# Binder Design Against an Exonuclease from *Mariprofundus* sp. NF

The target is an exonuclease from *Mariprofundus* sp. NF, met here by a small single-chain binder.

Target sequence: MITILDFEASGLEPDSYPIQVAWNVGDEITSFLINPMTADDWDWWSSESELVHGIPRDFLIEHGSHIQDVAAAMVEHLSGTLVYSDAVSFDSFWCRRLFDAAGVQDKLLWRDFWFRINEGRPDSIPSSISWECGEWRRQLKQEALRNVILPEHKADNDVRIRMEIFRLATSG

Starting binder sequence: RVVLVKVFFLDGKLILELKDGDDIYSFIEEDGEFSLLKFLSSGEPPDELIDLMRDVFEEFKDVDFDDDDVFSFEVEL

Folding the sequences together gives this model.
Amino acid sequence: MITILDFEASGLEPDSYPIQVAWNVGDEITSFLINPMTADDWDWWSSESELVHGIPRDFLIEHGSHIQDVAAAMVEHLSGTLVYSDAVSFDSFWCRRLFDAAGVQDKLLWRDFWFRINEGRPDSIPSSISWECGEWRRQLKQEALRNVILPEHKADNDVRIRMEIFRLATSG
Amino acid sequence: RVVLVKVFFLDGKLILELKDGDDIYSFIEEDGEFSLLKFLSSGEPPDELIDLMRDVFEEFKDVDFDDDDVFSFEVEL
């Protein structure tokens, strides 16, 4: 099993910051809500993004973990390993925001999740840009959602769903 | 040379990403227009990559995307 990571963030803007992170090591998932008040100037908030992730900022302040605890766990579990994300540009940026705020110098090794899934493409599908490849990926996701009976749009649930997508893509 | 292209949704927004060697250019679609995400990009894209971005958008603009759809492929220039 590859290591998959997902962030939820306060928005998609340059001032955005991570609010939830989850990842797997083997079959075990680790997840944190992140308290934005434990970082300096993490004030940006998108109501559009909140409609997607469903996490009010006040909930993060009350229940979220300290940025230093989250960053320390990430370094302990992920440093020196390949970390797969479906949005590497955004997730690496939010990871940098977190590590900078926590005073962590480490740097994770990012890989694209969907490019890795495309390596499992059946020989009958001639190209990754074909309608057949798009339908294959859609069928993988639909089967993963049927097998993983969890609500979407939480970082830990999304990691579990992607773990199943990877299992289906590599089970030949 | 080979340029990697990725089209996906993030928080209900369509993202188009081009990777040309070590250079990355990310674009977000809003109201039918693409804007460069400068904070995620390796500077201003050359005209050749802007033209590629527009060609990719034209191929996918009439496609009925699910929020979970991802297209990733390679283009030779």
């Amino acid at each position: 099993m590859i290591t998959i990571l997902d962030f939820e963030a306060s928005g998609l803007e340059p001032d955005s910051y991570p609010i939830q992170v989850a990842w797997n090591v083997g079959d075990e998932i680790t997840s944190f809500l992140i308290n934005p008040m434990t970082a300096d100037d993490w004030d940006w908030w998108s109501s559009e993004s909140e409609l997607v992730h469903g996490i009010p900022r006040d909930f993060l302040i009350e229940h979220g973990s300290h940025i230093q605890d989250v960053a320390a766990a990430m370094v302990e579990h992920l440093s020196g390993t390949l970390v797969y994300s479906d949005a590497v540009s955004f997730d690496s940026f939010w990871c940098r925001r977190l590590f900078d705020a926590a005073g962590v110098q480490d740097k994770l090794l990012w890989r694209d999740f969907w490019f890795r899934i495309n390596e499992g493409r059946p020989d009958s599908i001639p190209s990754s840009i074909s309608w057949e490849c798009g339908e294959w990926r859609r069928q993988l996701k639909q089967e993963a959602l049927r097998n993983v009976i969890l609500p979407e749009h939480k970082a830990d649930n999304d990691v579990r769903i992607r773990m199943e997508i990877f299992r289906l893509a590599t089970s030949g | 040379r080979v340029v990697l292209v990725k089209v996906f949704f993030l928080d209900g927004k369509l993202i188009l990403e081009l990777k040309d060697g070590d250079d990355i250019y990310s674009f977000i679609e809003e109201d039918g227009e693409f804007s460069l995400l400068k904070f995620l990009s390796s500077g201003e894209p050359p005209d050749e990559l802007i033209d590629l971005m527009r060609d990719v958008f034209e191929e996918f603009k009439d496609v009925d995307f699910d929020d979970d759809d991802v297209f990733s492929f390679e283009v030779e220039l």

Every structure and every change in binding described below was computed with a structure prediction model; nothing was measured in the laboratory.

## 1. F39I

Carrying F39I, the binder was probably a much weaker binder than the running best, which at this point was the starting design. Binder residue 39 sits in a loop. There, F39 lay against E13, P14 and F93 of the target, while I39 kept only F93. The likely reason is the loss of a broad aromatic ring that could cover several target residues at once. Because the mutation was made alone, the predicted loss belongs to it. F39 stayed.

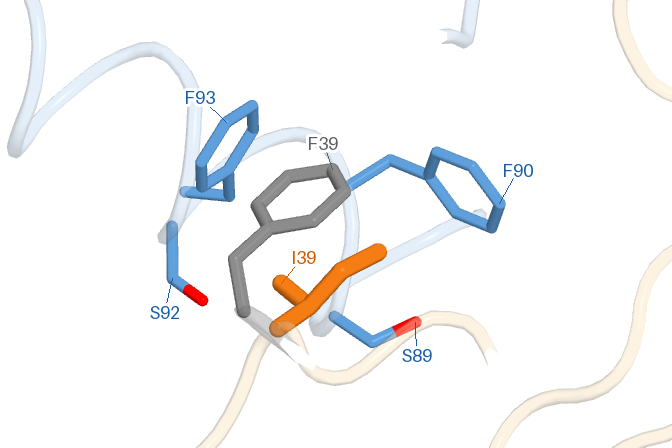
F39I in close-up beside target residues S89, F90, S92 and F93, with the old side chain in gray, the new one in orange and the target in blue. Only one of the repeated predictions is pictured each time, with dashes for its possible hydrogen bonds; the text goes by what most predictions agree on, which may be fewer bonds.

## 2. K13L

Summary for K13L: a predicted setback. K13, on the binder's second strand, touched L12 of the target and formed a salt bridge with E48. L13 made only marginal contact with L12, and the neighboring binder residue D11 lost its own contact with L12. Leucine has no charge to pair with E48, which probably explains much of the cost. This too was a single mutation, and K13 was retained.

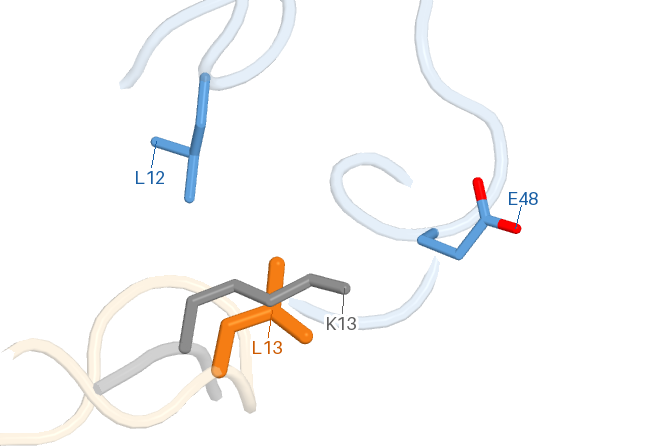
K13L in close-up, with target residues L12 and E48.

## 3. E17L, L40I and F73Q

As a result of E17L, L40I and F73Q together, predicted affinity decreased. On the second strand, E17 had hydrogen-bonded to S89 of the target; L17 scarcely met it. In a loop, I40 kept the contacts of L40 with S89, F90 and F93. On the fifth strand, F73 had rested on I129, a contact that Q73 all but lost. Elsewhere, F39 gained contact with L12. The losses at 17 and 73 are the likelier causes, since leucine's side chain cannot hydrogen-bond and glutamine is a polar partner for I129, but the candidate does not separate them. None of the three was carried forward.

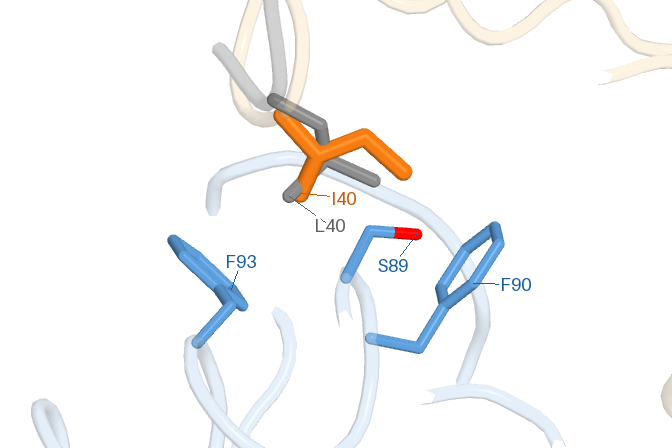
L40I in close-up, with target residues S89, F90 and F93.

## 4. D11R, E17M and F73Y

The predicted affinity of the D11R, E17M and F73Y variant, set against the running best, came out far behind. In the running best, D11 sat in a loop, touching L12 and hydrogen-bonding to S49, though close to the like-charged E8. E17 hydrogen-bonded to S89, and F73 rested on I129. The model could not place the new side chains reliably, so their contacts cannot be read and the drop cannot be assigned to any one mutation. The running best was unchanged.

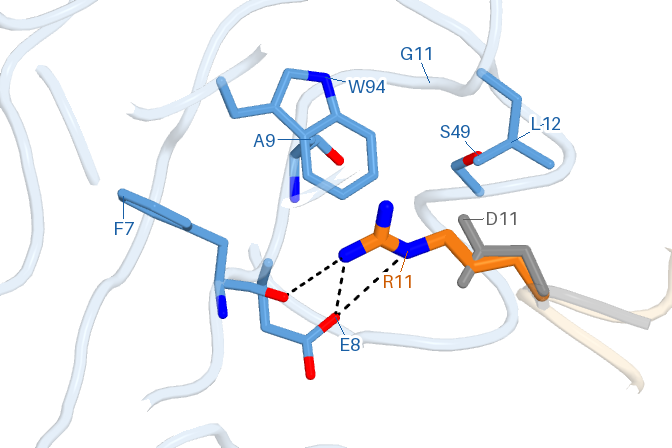
D11R in close-up, with target residues F7, E8, A9, G11, L12, S49 and W94.

## 5. D11W, D66S and D68Y

Carrying D11W, D66S and D68Y, the binder was probably no different a binder from the running best. W11 spread over E8, A9, G11, L12, S49, V52 and W94 of the target, in place of D11's contact with L12 and hydrogen bond to S49. D66, in a loop, had met R138 only marginally, and S66 made no lasting contact. Nearby, D68 had paired with K141; Y68 lay against G134 and R138 instead, while D69 switched its salt bridge from R138 to K141. Contacts gained by the large aromatic side chains may have offset the lost charge pairing. With no predicted gain, the mutations were not kept.

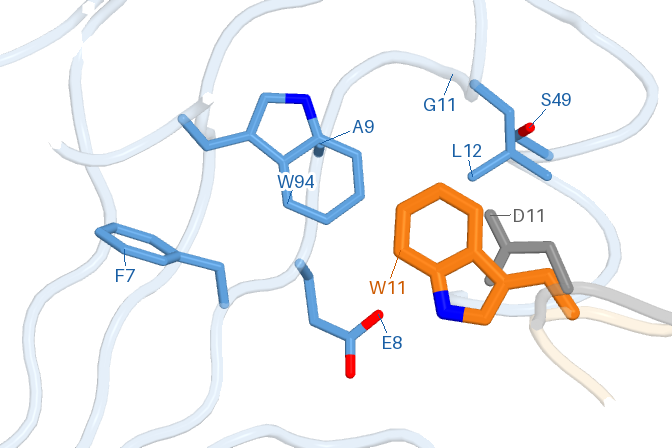
D11W in close-up, with target residues F7, E8, A9, G11, L12, S49 and W94.

## 6. L10V, E17G and F73Y

Summary for L10V, E17G and F73Y: a large predicted setback. On the first strand, L10 had touched L12 and F90 of the target; V10 kept L12 but lost F90. G17 lost E17's hydrogen bond to S89, whereas Y73 held F73's contact with I129. The unchanged binder residue S72 also lost its hydrogen bond to N118. Valine is shorter than leucine and glycine has no side chain to bond with, so positions 10 and 17 are the likelier sources of the loss, though neither was isolated. The running best stood.

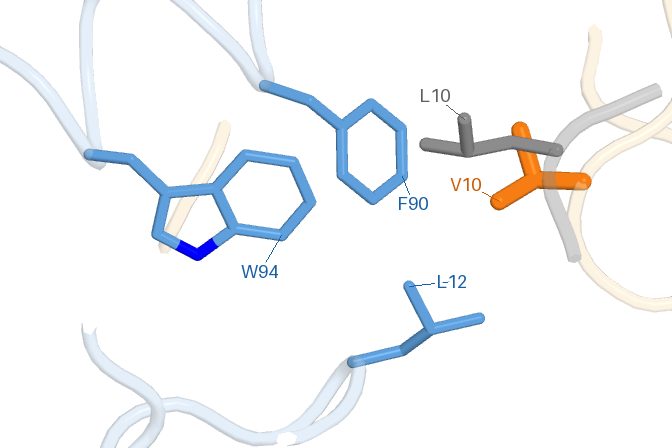
L10V in close-up, with target residues L12, F90 and W94.

## 7. I15L, I28V and L40F

As a result of I15L, I28V and L40F, predicted affinity decreased sharply. L15, on the second strand, kept I15's contact with F90. On the third strand, V28 lost a marginal contact between I28 and L12. F40 gave up S89 for L12 while keeping F90 and F93. Away from the mutations, K13 lost both L12 and its salt bridge with E48. That lost charge pair may account for part of the drop, in line with K13L, but the separate effects remain unknown. All three mutations were dropped.

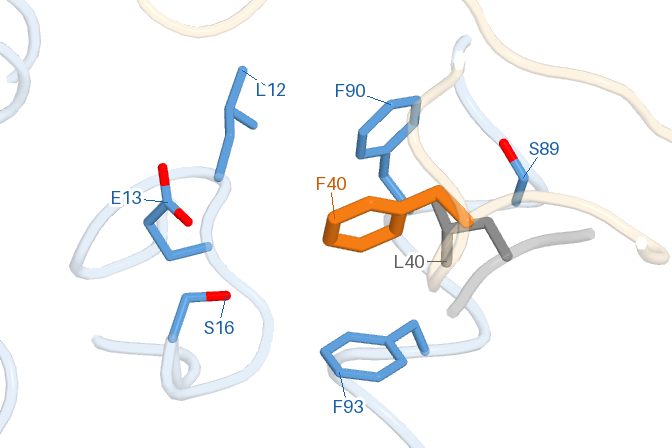
L40F in close-up, with target residues L12, E13, S16, S89, F90 and F93.

## 8. K19F

The predicted affinity of the K19F variant, set against the running best, came out ahead. On the second strand, K19 had made no lasting contact with the target, whereas F19 lay against F115. Around it, E17 gained a hydrogen bond to the backbone of S89, and S26 gained one to S89, although E17 also came near the like-charged D112. An aromatic side chain suits F115 better than lysine, a plausible source of the gain. K19F was carried forward, and this candidate became the running best.

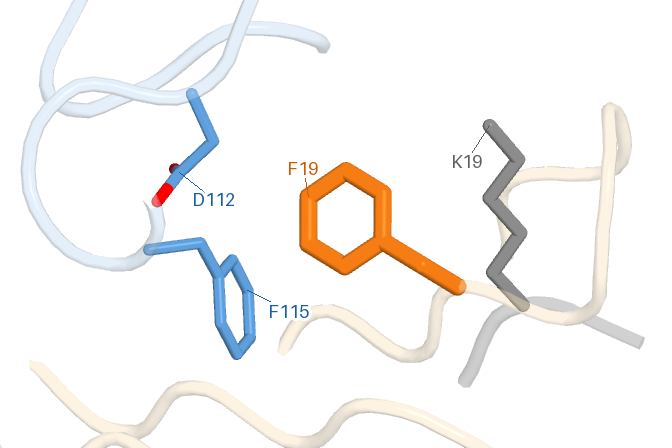
K19F in close-up, with target residues D112 and F115.

## 9. E17Y, I24Y and F60V

Carrying E17Y, I24Y and F60V, the binder was probably a much weaker binder than the running best. Y17 kept E17's contact with A87 but lost its hydrogen bonds to S89 and to that residue's backbone. On the third strand, Y24 rested on S89, which I24 had met only marginally. On the first helix, V60 lost F60's contact with W131. Binder residues K6, F8 and D68 also lost contacts, with D112, A87 and K141 respectively. The missing hydrogen bonds at 17 and the smaller side chain at 60 may both have contributed; the candidate cannot apportion the loss. The running best was unchanged.

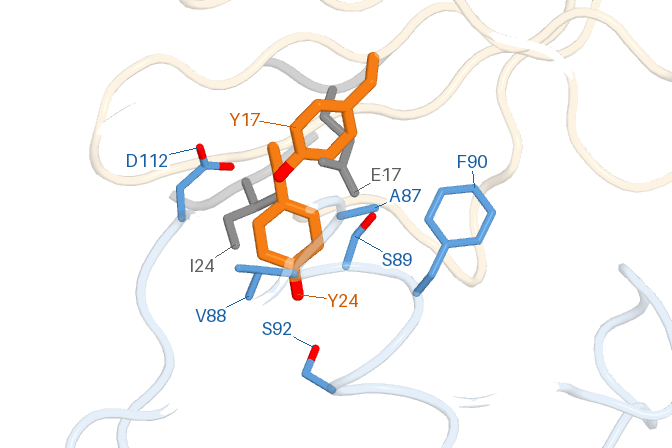
E17Y and I24Y in close-up, with target residues A87, V88, S89, F90, S92 and D112.

## 10. L40A

Summary for L40A: a predicted improvement. L40 had touched S89, F90 and F93, and A40 kept only S89. Yet F39 gained contact with F90, I24 gained S89, and D66 formed a salt bridge with R138. The smaller alanine may have left room for its neighbor F39 to reach F90. As a single mutation, L40A can be credited with the predicted gain. It joined K19F in the new running best.

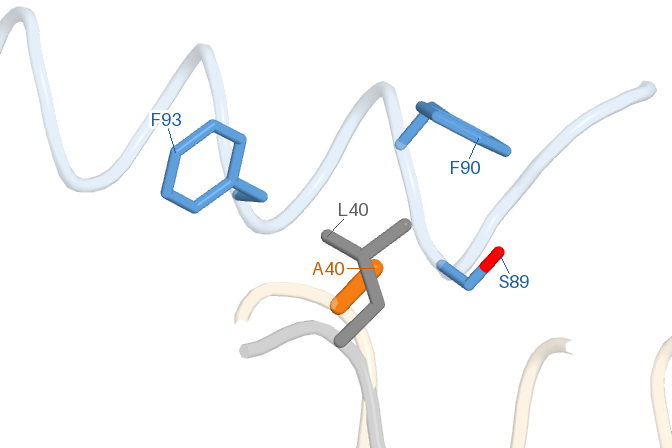
L40A in close-up, with target residues S89, F90 and F93.

## 11. F71L

As a result of F71L, predicted affinity held about level. F71, on the fifth strand, had rested on W131 and G134, while L71 met only R137, and marginally. V63 lost its contact with W131, and D66 its salt bridge with R138. The contacts alone would suggest a loss, so they do not explain this result. F71 remained in the running best.

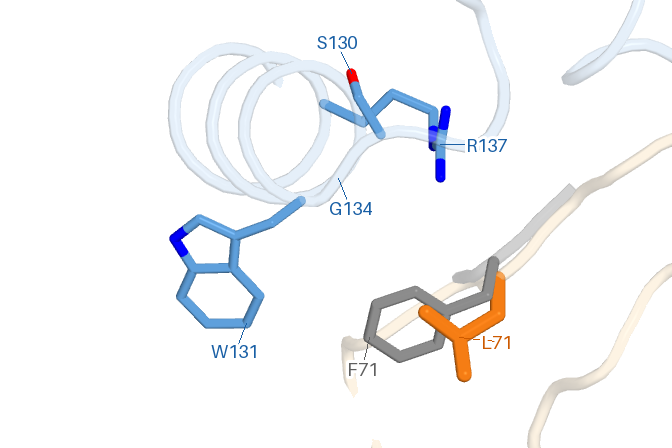
F71L in close-up, with target residues S130, W131, G134 and R137.

## 12. F19D, V63F and D66S

The predicted affinity of the F19D, V63F and D66S variant, set against the running best, came out far behind. F19 had touched V88, D112 and F115; D19 held none of them. F63, in a loop, kept V63's contact with W131, and S66 lost D66's salt bridge with R138. E17 also lost contact with A87 and S89. A small, charged aspartate is a poor replacement for an aromatic ring beside F115, so F19D is a likely contributor, though it was not tested alone. The running best kept F19, V63 and D66.

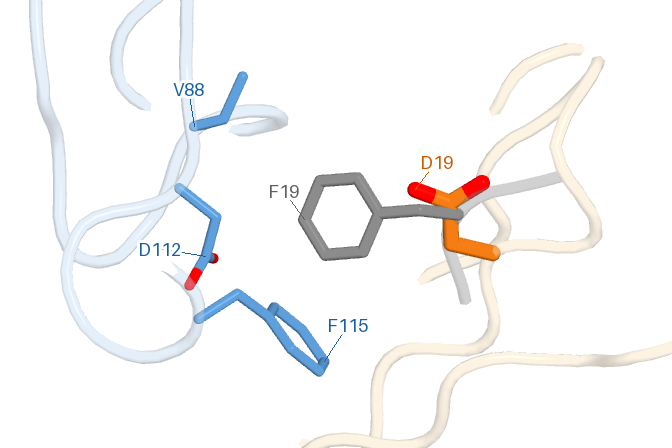
F19D in close-up, with target residues V88, D112 and F115.

## 13. I28E, D67E and S72L

Carrying I28E, D67E and S72L, the binder was probably a stronger binder than the running best. Positions 28 and 67 made no lasting contact with the target before or after. On the fifth strand, S72 had touched F115 and hydrogen-bonded to N118; L72 gave up that bond and lay against W114, F115 and R137. Leucine's larger nonpolar side chain fits the aromatic pair W114 and F115, making S72L the most visible explanation, but not an isolated one. All three mutations were carried forward into the new running best.

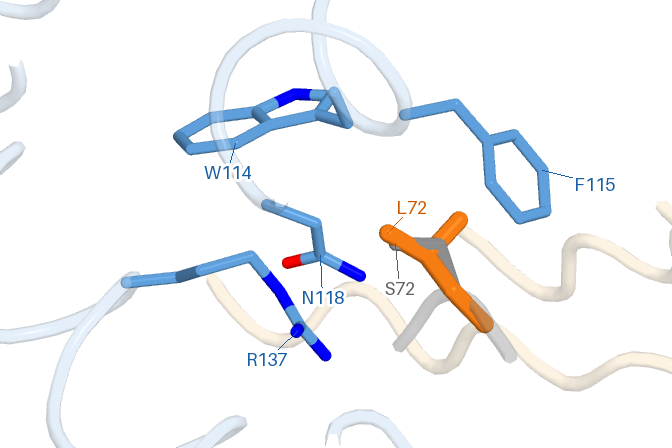
S72L in close-up, with target residues W114, F115, N118 and R137.

## 14. D11R

Summary for D11R: a neutral change, as predicted. In this running best, D11 met L12 only marginally, whereas R11 made firmer contact with it. E17 lost its contact with A87, and D68 was no longer close to the like-charged E152. These small shifts may roughly cancel. The result also makes D11R a less likely main cause of the earlier loss alongside E17M and F73Y, although the background had changed. D11 was kept.

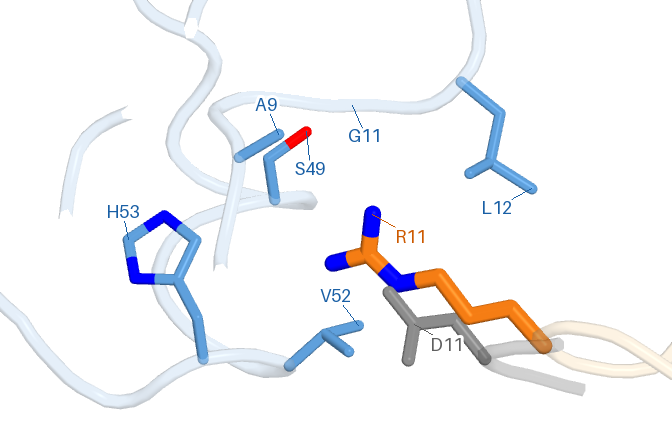
D11R in close-up, with target residues A9, G11, L12, S49, V52 and H53.

## 15. D55E

As a result of D55E, predicted affinity held about level. Position 55, on the first helix, had no lasting contact with the target as either residue. The mutation also preserved the negative charge, so little change would be expected. The running best retained D55.

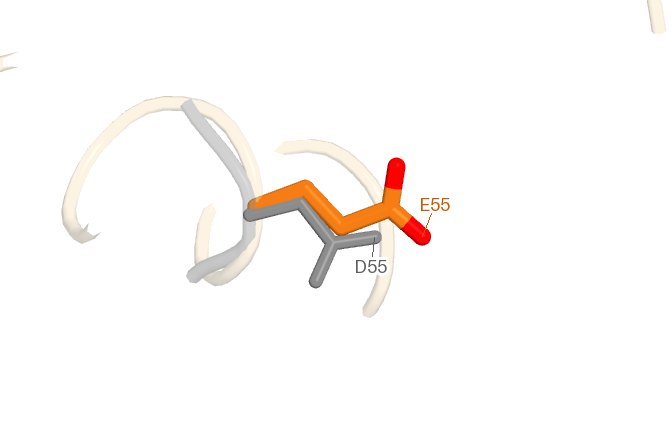
D55E in close-up, with no target residue near enough to be drawn.

## 16. L10E

The predicted affinity of the L10E variant, set against the running best, came out behind. E10 still touched L12 and F90, as L10 had, but it also placed a negative charge near D86 of the target. D11 regained a hydrogen bond to S49 and A40 gained contact with F90, without making up the difference. Repulsion from D86 is the probable reason. L10 remained in place.

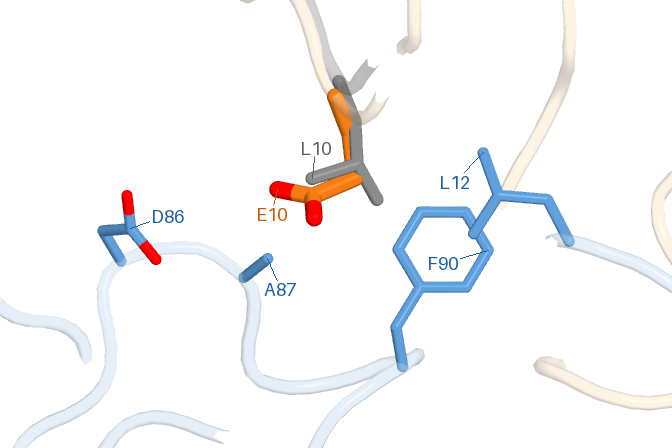
L10E in close-up, with target residues L12, D86, A87 and F90.

## The final design

The best design overall was the one from candidate 13, carrying K19F, L40A, I28E, D67E and S72L. It was predicted to be a far stronger binder than the starting design.

Final binder sequence: RVVLVKVFFLDGKLILELFDGDDIYSFEEEDGEFSLLKFASSGEPPDELIDLMRDVFEEFKDVDFDEDDVFLFEVEL

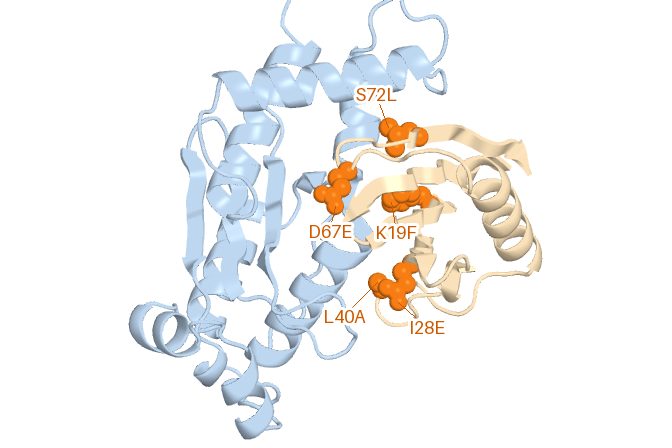
The whole final complex, with the target in pale blue, the binder in pale orange and the side chains that differ from the start as orange spheres.

## What this target wants from a binder

The predictions favor an aromatic side chain at binder position 39, where F39 covers E13, P14, F90 and F93, and a small one beside it at 40. Alanine was the only replacement at 40 to do well; isoleucine and phenylalanine appeared only in losing combinations. Position 10 favors leucine against L12 and F90. Glutamate there was predicted to cost affinity by itself, while valine's effect is uncertain.

Position 19 favors phenylalanine, near V88, D112 and F115. Leucine at 72 probably helps against W114 and F115, though it arrived with two other mutations.

Polar and charged side chains matter where they have partners. K13 was favored over leucine, apparently for its positive charge near E48. E17 hydrogen-bonds to S89, and every replacement tried there came in a losing combination, so keeping it is prudent rather than proven. K6, paired with D112, and D69, paired with R138, were never mutated, but their predicted contacts support keeping them.

Position 11 tolerated arginine alone, and position 71 tolerated leucine. What the predictions advise against is trimming the aromatic side chain at 39, removing the charge at 13, or adding negative charge at 10, close to D86.